The target is a putative transmembrane protein from Alphaproteobacteria.

Target sequence: MLSALNTARRSDGQGPLVISESLCRAALSHARDLAGQGLVGHRGTDGSTPAMRAPRTGFDGRVLGEVVARAPDHEVSVLRDWLDQPESRAVLLDPQARQMGVARHVTPDGMGWWVLLVGTGGDQG

Starting nanobody, numbered sequentially along the chain: QVQLVESGGGLVQAGGSLRLSCAASGRLEGIGFMGWFRQAPGKEREFVAVVLIGKPLTDYAHSVKGRFTISRDNAKNTVYLQMNSLKPEDTAVYYCAVIVGYNEHVVRTYWGQGTQVTVSS

Co-folded model of the target and the binder:
Amino acid sequence: MLSALNTARRSDGQGPLVISESLCRAALSHARDLAGQGLVGHRGTDGSTPAMRAPRTGFDGRVLGEVVARAPDHEVSVLRDWLDQPESRAVLLDPQARQMGVARHVTPDGMGWWVLLVGTGGDQG
Amino acid sequence: QVQLVESGGGLVQAGGSLRLSCAASGRLEGIGFMGWFRQAPGKEREFVAVVLIGKPLTDYAHSVKGRFTISRDNAKNTVYLQMNSLKPEDTAVYYCAVIVGYNEHVVRTYWGQGTQVTVSS
């Protein structure tokens, strides 16, 4: 995921992202929450937003956006679909973004629950 | 596309009150949440309070429950944070954040520049 996204960002004239372990943990927690809900969305079952969830796992920067998907596909297909939609593309190519976290949770039916976060100003690499 | 202007910060003695305001402007369609975060010197940014748009649901950090109240003026796209019984521990830069939901698959978060709150003992 990271390498493919950074290729797309470079082609758009943007700087590269680095993985934030804390954003990955936040992404995984939300992916599991979505799977439990059986729907896609940005609100946790506790009413939380992405900006509320990221500090819980130690991210000390600002969350700039979240993209989610429910798909059995491989990560390349999910990324391509996000880049093809204007609003999710704007999140992934945000000039201010410096960190990302991504996770997939797979349920017993084989469905993938994908969450990707972008942020800035974090000191977690 | 969304600009946030915070105001209402300042210096206040412990036990006092302040009211923060955050006015949102620009392309406002799809705002789902408005809220406040704060960052004290040398600490990580922390959640303070949030209000859902369209459903009058609020939430607060444990450390501010009963002392802080978030409210919204829908006509002005403005969110307020009433801060009562202020403590020195509340000293921080307070940031407004607005979440714009384009659809169930993507949201974007916009941040204000911050307003300083200083609570003296």

Every structure and binding outcome described here is computed, and none has been measured.

## Round 1: T109I

T109, in the nanobody's CDR3, rests against target L64 and shares a backbone hydrogen bond with it. The mutation T109I is predicted to be beneficial, and the variant becomes the parent sequence on which further mutations are made. Isoleucine keeps both interactions and also reaches target V63, so a larger, nonpolar side chain probably suits this hydrophobic stretch of strand.

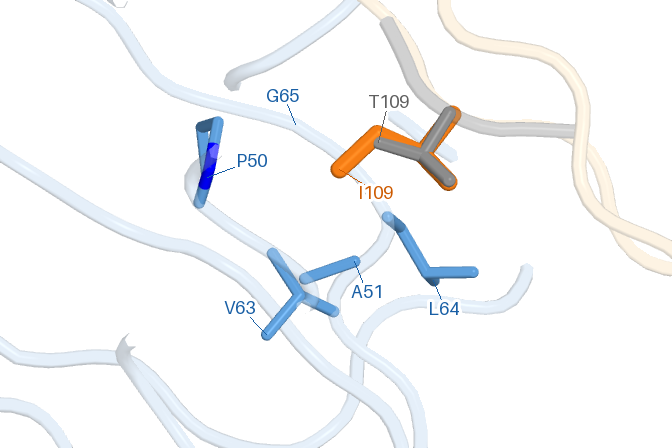
T109I beside target P50, A51, V63, L64 and G65, with the old side chain gray, the new one orange and target residues blue. The close-ups each come from a single predicted structure, whose polar contacts are dashed; a bond that most other predictions lack is treated as absent in the text.

## Round 2: L52D, I99V, A102 for Y102

L52 in CDR2 only grazes target R43, while in CDR3, I99 touches target T49 and Y102 touches target E87. With L52D, I99V and Y102A, predicted affinity is higher, and all three enter the parent sequence. D52 forms a salt bridge with target R43, the smaller V99 and A102 keep their partners, and binder I109 gains contact with target G65. The charge pair is a plausible cause, although no mutation is tested alone.

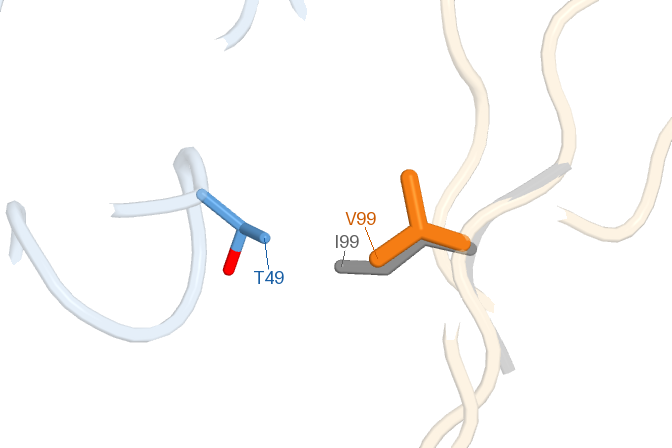
I99V next to target T49.

## Round 3: V107A

V107 in CDR3 lies against target H42 and E66, pairing its backbone with that of E66. Shortening it to alanine is predicted to be neutral, so the parent sequence stays. A107 preserves the pairing, touches target H42 and bonds to it through the backbone, while two packing contacts elsewhere lapse. The main chain seems to do much of the work here.

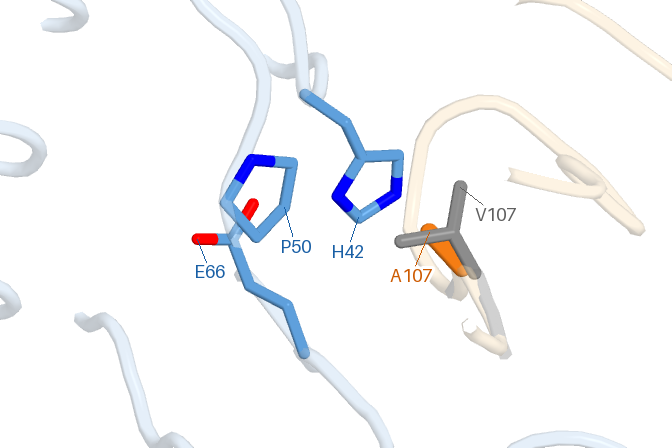
V107A with target H42, P50 and E66.

## Round 4: F33E, D52W, V106R

F33 in CDR1 touches target R43 and T49, D52 pairs with that arginine, and V106 in CDR3 nestles among target V67, E87, S88 and V91. The triple mutant underperforms badly in silico and is dropped. E33 takes over the salt bridge and W52 leans on target R43, but R106 loses target V91. A long, charged side chain may fit this partly hydrophobic site poorly, though the other mutations could share the blame.

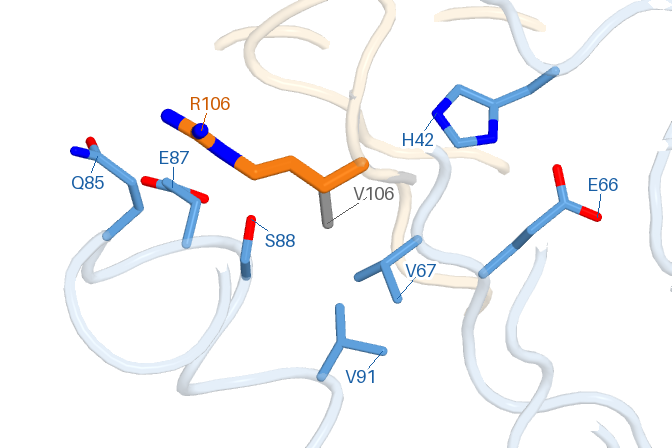
V106R among target H42, V67, E87, S88 and V91.

## Round 5: F33Q, V50R, V99F, V107F

In the parent sequence, F33 meets target R43 and T49, V50 in CDR2 brushes target M52, V99 touches target T49, and V107 touches target H42 and E66. Together these mutations are predicted to impair binding severely, and none is kept. F107 reaches target P50, but Q33 hardly meets the target and F99 has no stable partner. R50 bonds to the backbone of target G47 yet sits near target R43, whose salt bridge with binder D52 disappears. Repulsion between the arginines may contribute.

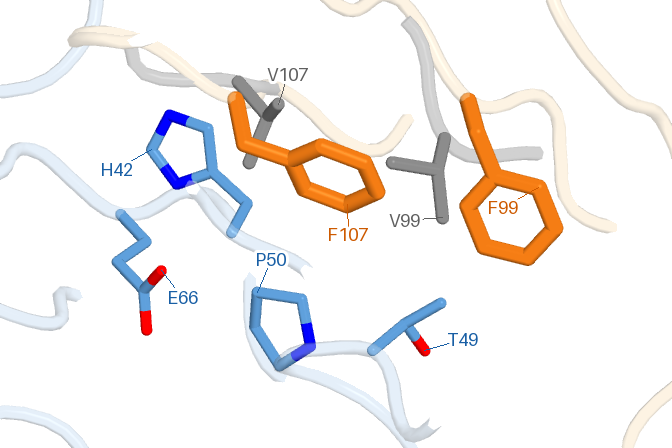
V107F and V99F with target H42, T49, P50 and E66.

## Round 6: D52T, D59E, A102D

D52 holds the salt bridge to target R43, D59 in CDR2 has no lasting target contact, and A102 touches target E87. The variant is less likely to bind, by the model, and is set aside. None of the new residues engages the target steadily, although binder E104 gains a backbone bond with target G41. Likely costs are the lost charge pair and an aspartate placed where target E87 could repel it.

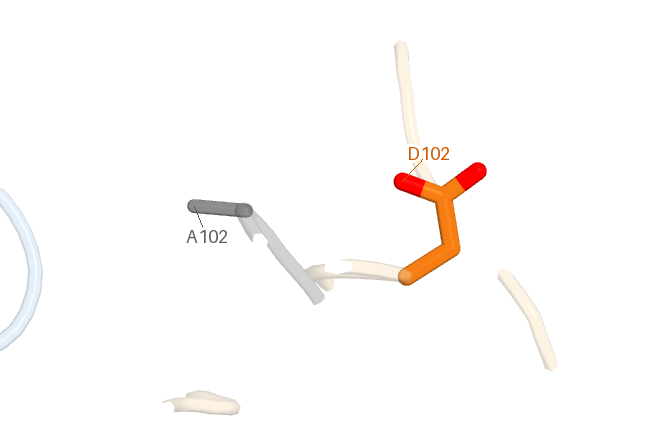
A102D, with the old binder laid onto the new pose and no target residue near enough to draw.

## Round 7: H105W, V107W, R108K

Within CDR3, H105 touches target V40 and pairs with the backbone of V68, V107 lies on target H42 and E66, and R108 touches target V91 and forms a salt bridge with D94. Predicted affinity is much lower with these mutations, leaving the parent sequence unchanged. K108 keeps both partners and the tryptophans touch more of the target, but binder F33, F37 and E44 lose target T49, M52 and G58, respectively. The large rings may shift how the rest of the nanobody sits.

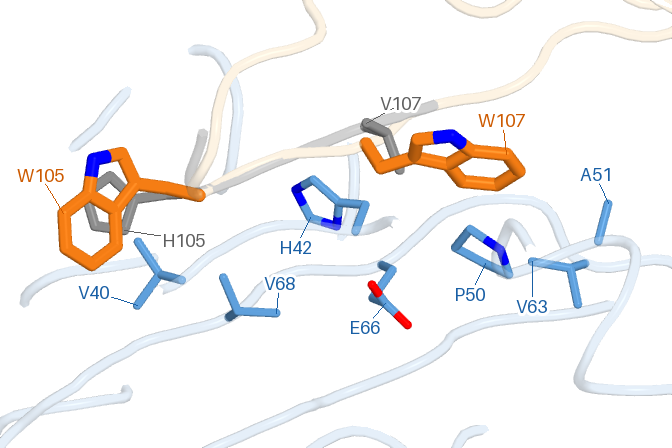
V107W and H105W with target V40, H42, P50, A51, E66 and V68.

## Round 8: A102R, R108S, I109Y

A102 contacts target E87, R108 engages target V91 and D94, and I109 covers target P50, V63, L64 and G65. This combination is predicted to be strongly deleterious and is discarded. R102 still touches target E87, and Y109 adds hydrogen bonds to target T49 and the A51 backbone. S108, however, only skims the surface and has no salt bridge. The new bonds apparently cannot offset the shorter residue at 108, the bulkier one at 109, or both.

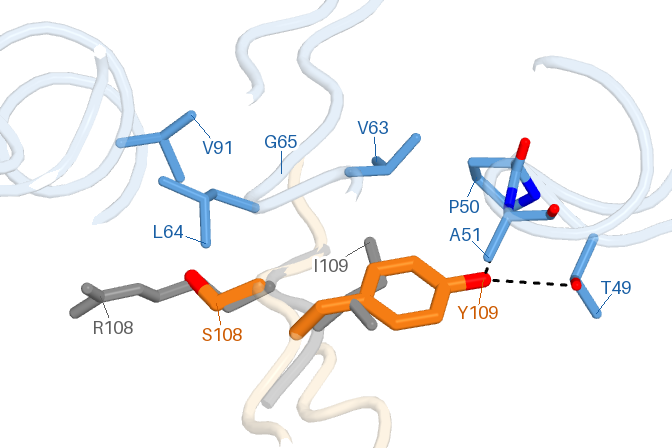
I109Y and R108S with target T49, P50, A51, V63, L64 and V91.

## Round 9: V50W, D52Y, E104I, V106Y

V50 lightly touches target M52, and D52 pairs with target R43. E104 rests on target V40, V106 sits among target V67, E87, S88 and V91, and both make backbone bonds to target H42. By the model, the mutant is far less likely to bind, and the parent sequence stands. No reliable pose emerges, so contacts cannot explain the result, though crowding by three new aromatic side chains is conceivable.

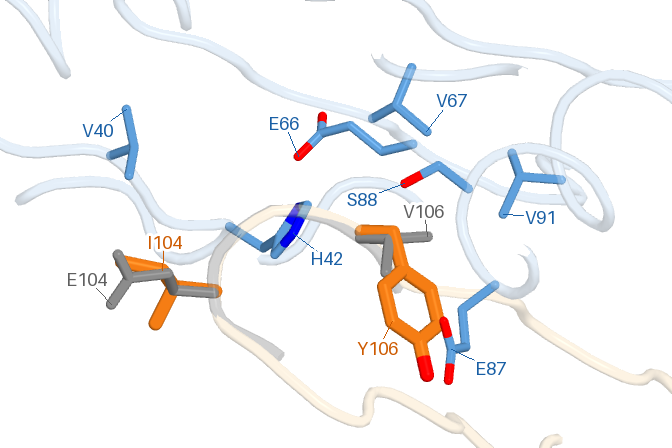
V106Y and E104I with target V40, H42, V67, E87, S88 and V91.

## Round 10: F33A, H105A, R108Y, I109Y

F33 lies on target R43 and T49, H105 on target V40, R108 by target V91 and D94, and I109 on the patch around target L64. Replacing all four is predicted to impair binding greatly, and the mutations are abandoned. The nanobody cannot be placed with confidence, leaving the cause open. I109Y also features in round 8, which makes it a suspect without isolating it.

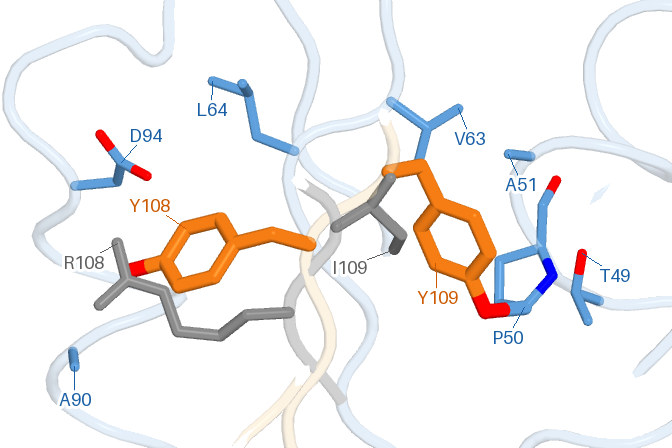
I109Y and R108Y with target T49, P50, V63, L64, A90 and D94.

## Round 11: V99L

Binder V99 touches target T49. With leucine in its place, predicted affinity is about the same, and valine is retained. L99 touches the same threonine, while binder I109 loses target G65. This position appears to tolerate a modest change in aliphatic size.

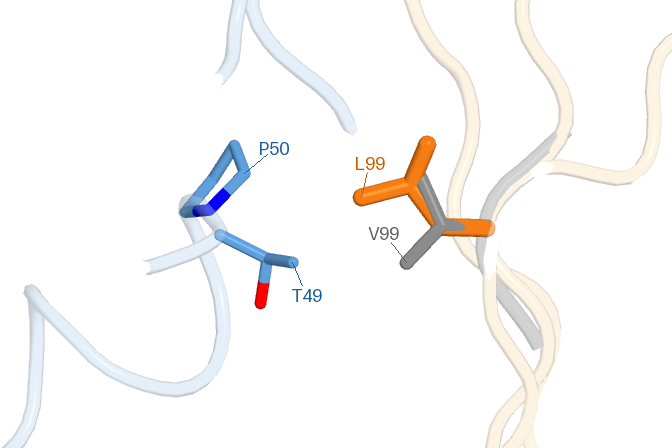
V99L beside target T49 and P50.

## Round 12: D52S, E104Q, V107Y, R108W

D52 and R108 form the salt bridges to target R43 and D94, E104 meets target V40 and H42, and V107 meets target H42 and E66. In silico, the variant underperforms by a wide margin and goes no further. Its pose is too uncertain for contacts to be read. Removing both charge pairs while adding two large rings is a possible explanation.

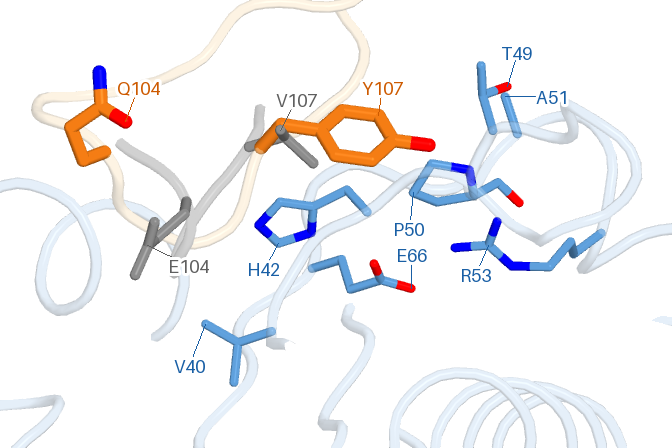
V107Y and E104Q, with the variant laid onto the earlier design's pose, near target V40, H42, P50 and E66.

## Round 13: R108K

R108, which touches target V91 and pairs with target D94, now changes to lysine on its own. The mutation is predicted to be neutral, and the parent sequence keeps arginine. K108 still touches target V91 but lacks the salt bridge, suggesting that the bridge is dispensable when a long, basic side chain remains. The result also points toward the tryptophans as the trouble in round 7.

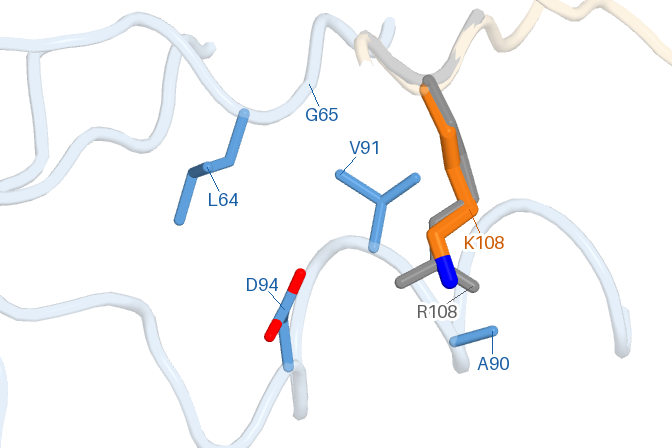
R108K with target L64, G65, A90, V91 and D94.

## Round 14: G32T, F33V, E104D, H105Q

In CDR1, G32 has no steady partner and F33 touches target R43 and T49. E104 and H105 both touch target V40, and make backbone bonds to target H42 and V68, respectively. The set is predicted to improve binding and joins the parent sequence. T32 stays out of steady contact, V33 retains only target T49, and D104 preserves its predecessor's interactions. Q105 keeps target V68, leaves target V40 and gains a backbone bond to target H42, while binder V106 loses target V91. The added bond may help, but the contacts do not clearly explain the gain.

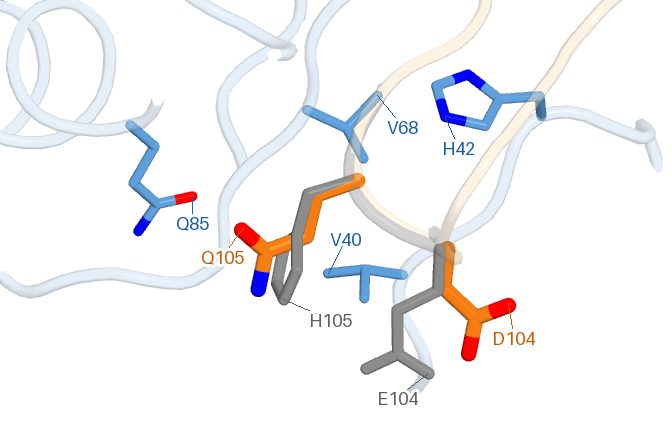
H105Q and E104D with target V40, H42, V68 and Q85.

## Round 15: I109L

I109 covers target P50, V63, L64 and G65. Its isomer leucine performs comparably in silico, so the parent sequence is unchanged. L109 keeps the backbone bond with target L64 and trades target G65 for A51. The patch seems to accept either branching pattern.

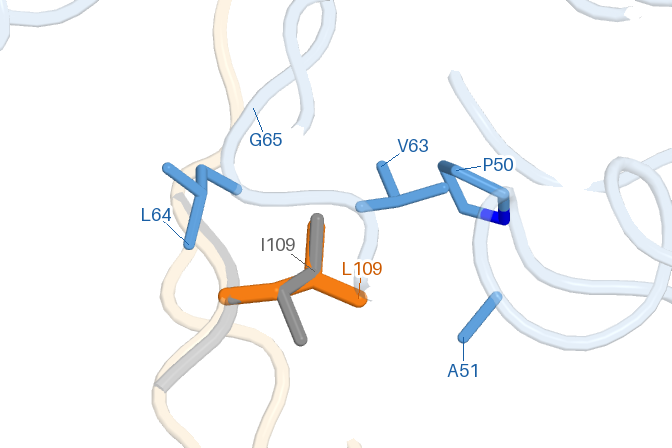
I109L with target P50, A51, V63, L64 and G65.

## The resulting design

The best design is that of round 14, carrying G32T, F33V, L52D, I99V, Y102A, E104D, H105Q and T109I. Its predicted affinity is far higher than the starting nanobody's, and its interface is modelled with confidence.

Final sequence: QVQLVESGGGLVQAGGSLRLSCAASGRLEGITVMGWFRQAPGKEREFVAVVDIGKPLTDYAHSVKGRFTISRDNAKNTVYLQMNSLKPEDTAVYYCAVVVGANDQVVRIYWGQGTQVTVSS

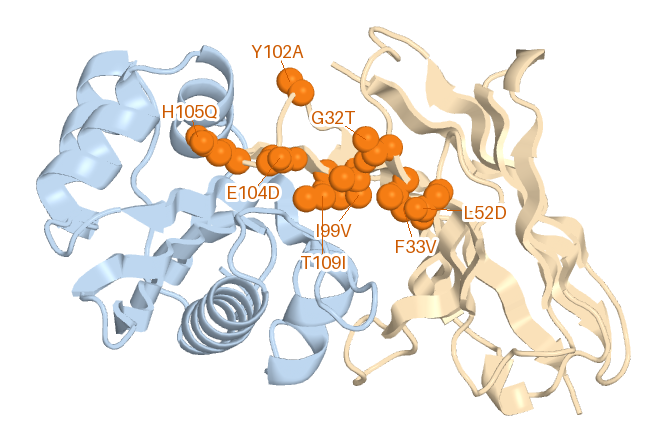
The final complex, with the target pale blue, the binder pale orange and side chains that differ from the start as orange spheres.

The predictions favor a CDR3 that runs along the target's strand, with binder positions 105, 107 and 109 pairing backbone to backbone with target V68, E66 and L64. Position 109 does well with isoleucine or leucine, and 107 with valine or alanine. The favored designs keep a compact valine at 106 and a long, basic residue at 108, near target V91 and D94.

Outside CDR3, they carry aspartate at 52 opposite target R43 and a nonpolar residue at 33 against target T49. Framework residues F37, F47 and W111 cover target A51, M52 and R62, though their importance is untested.

The predictions disfavor combinations that put aromatic rings at binder positions 105 to 109, arginine at 50 or 106, or a replacement for D52. Each warning rests on grouped mutations, but together they suggest that preserving backbone pairing with well-fitted side chains serves this target better than adding bulk.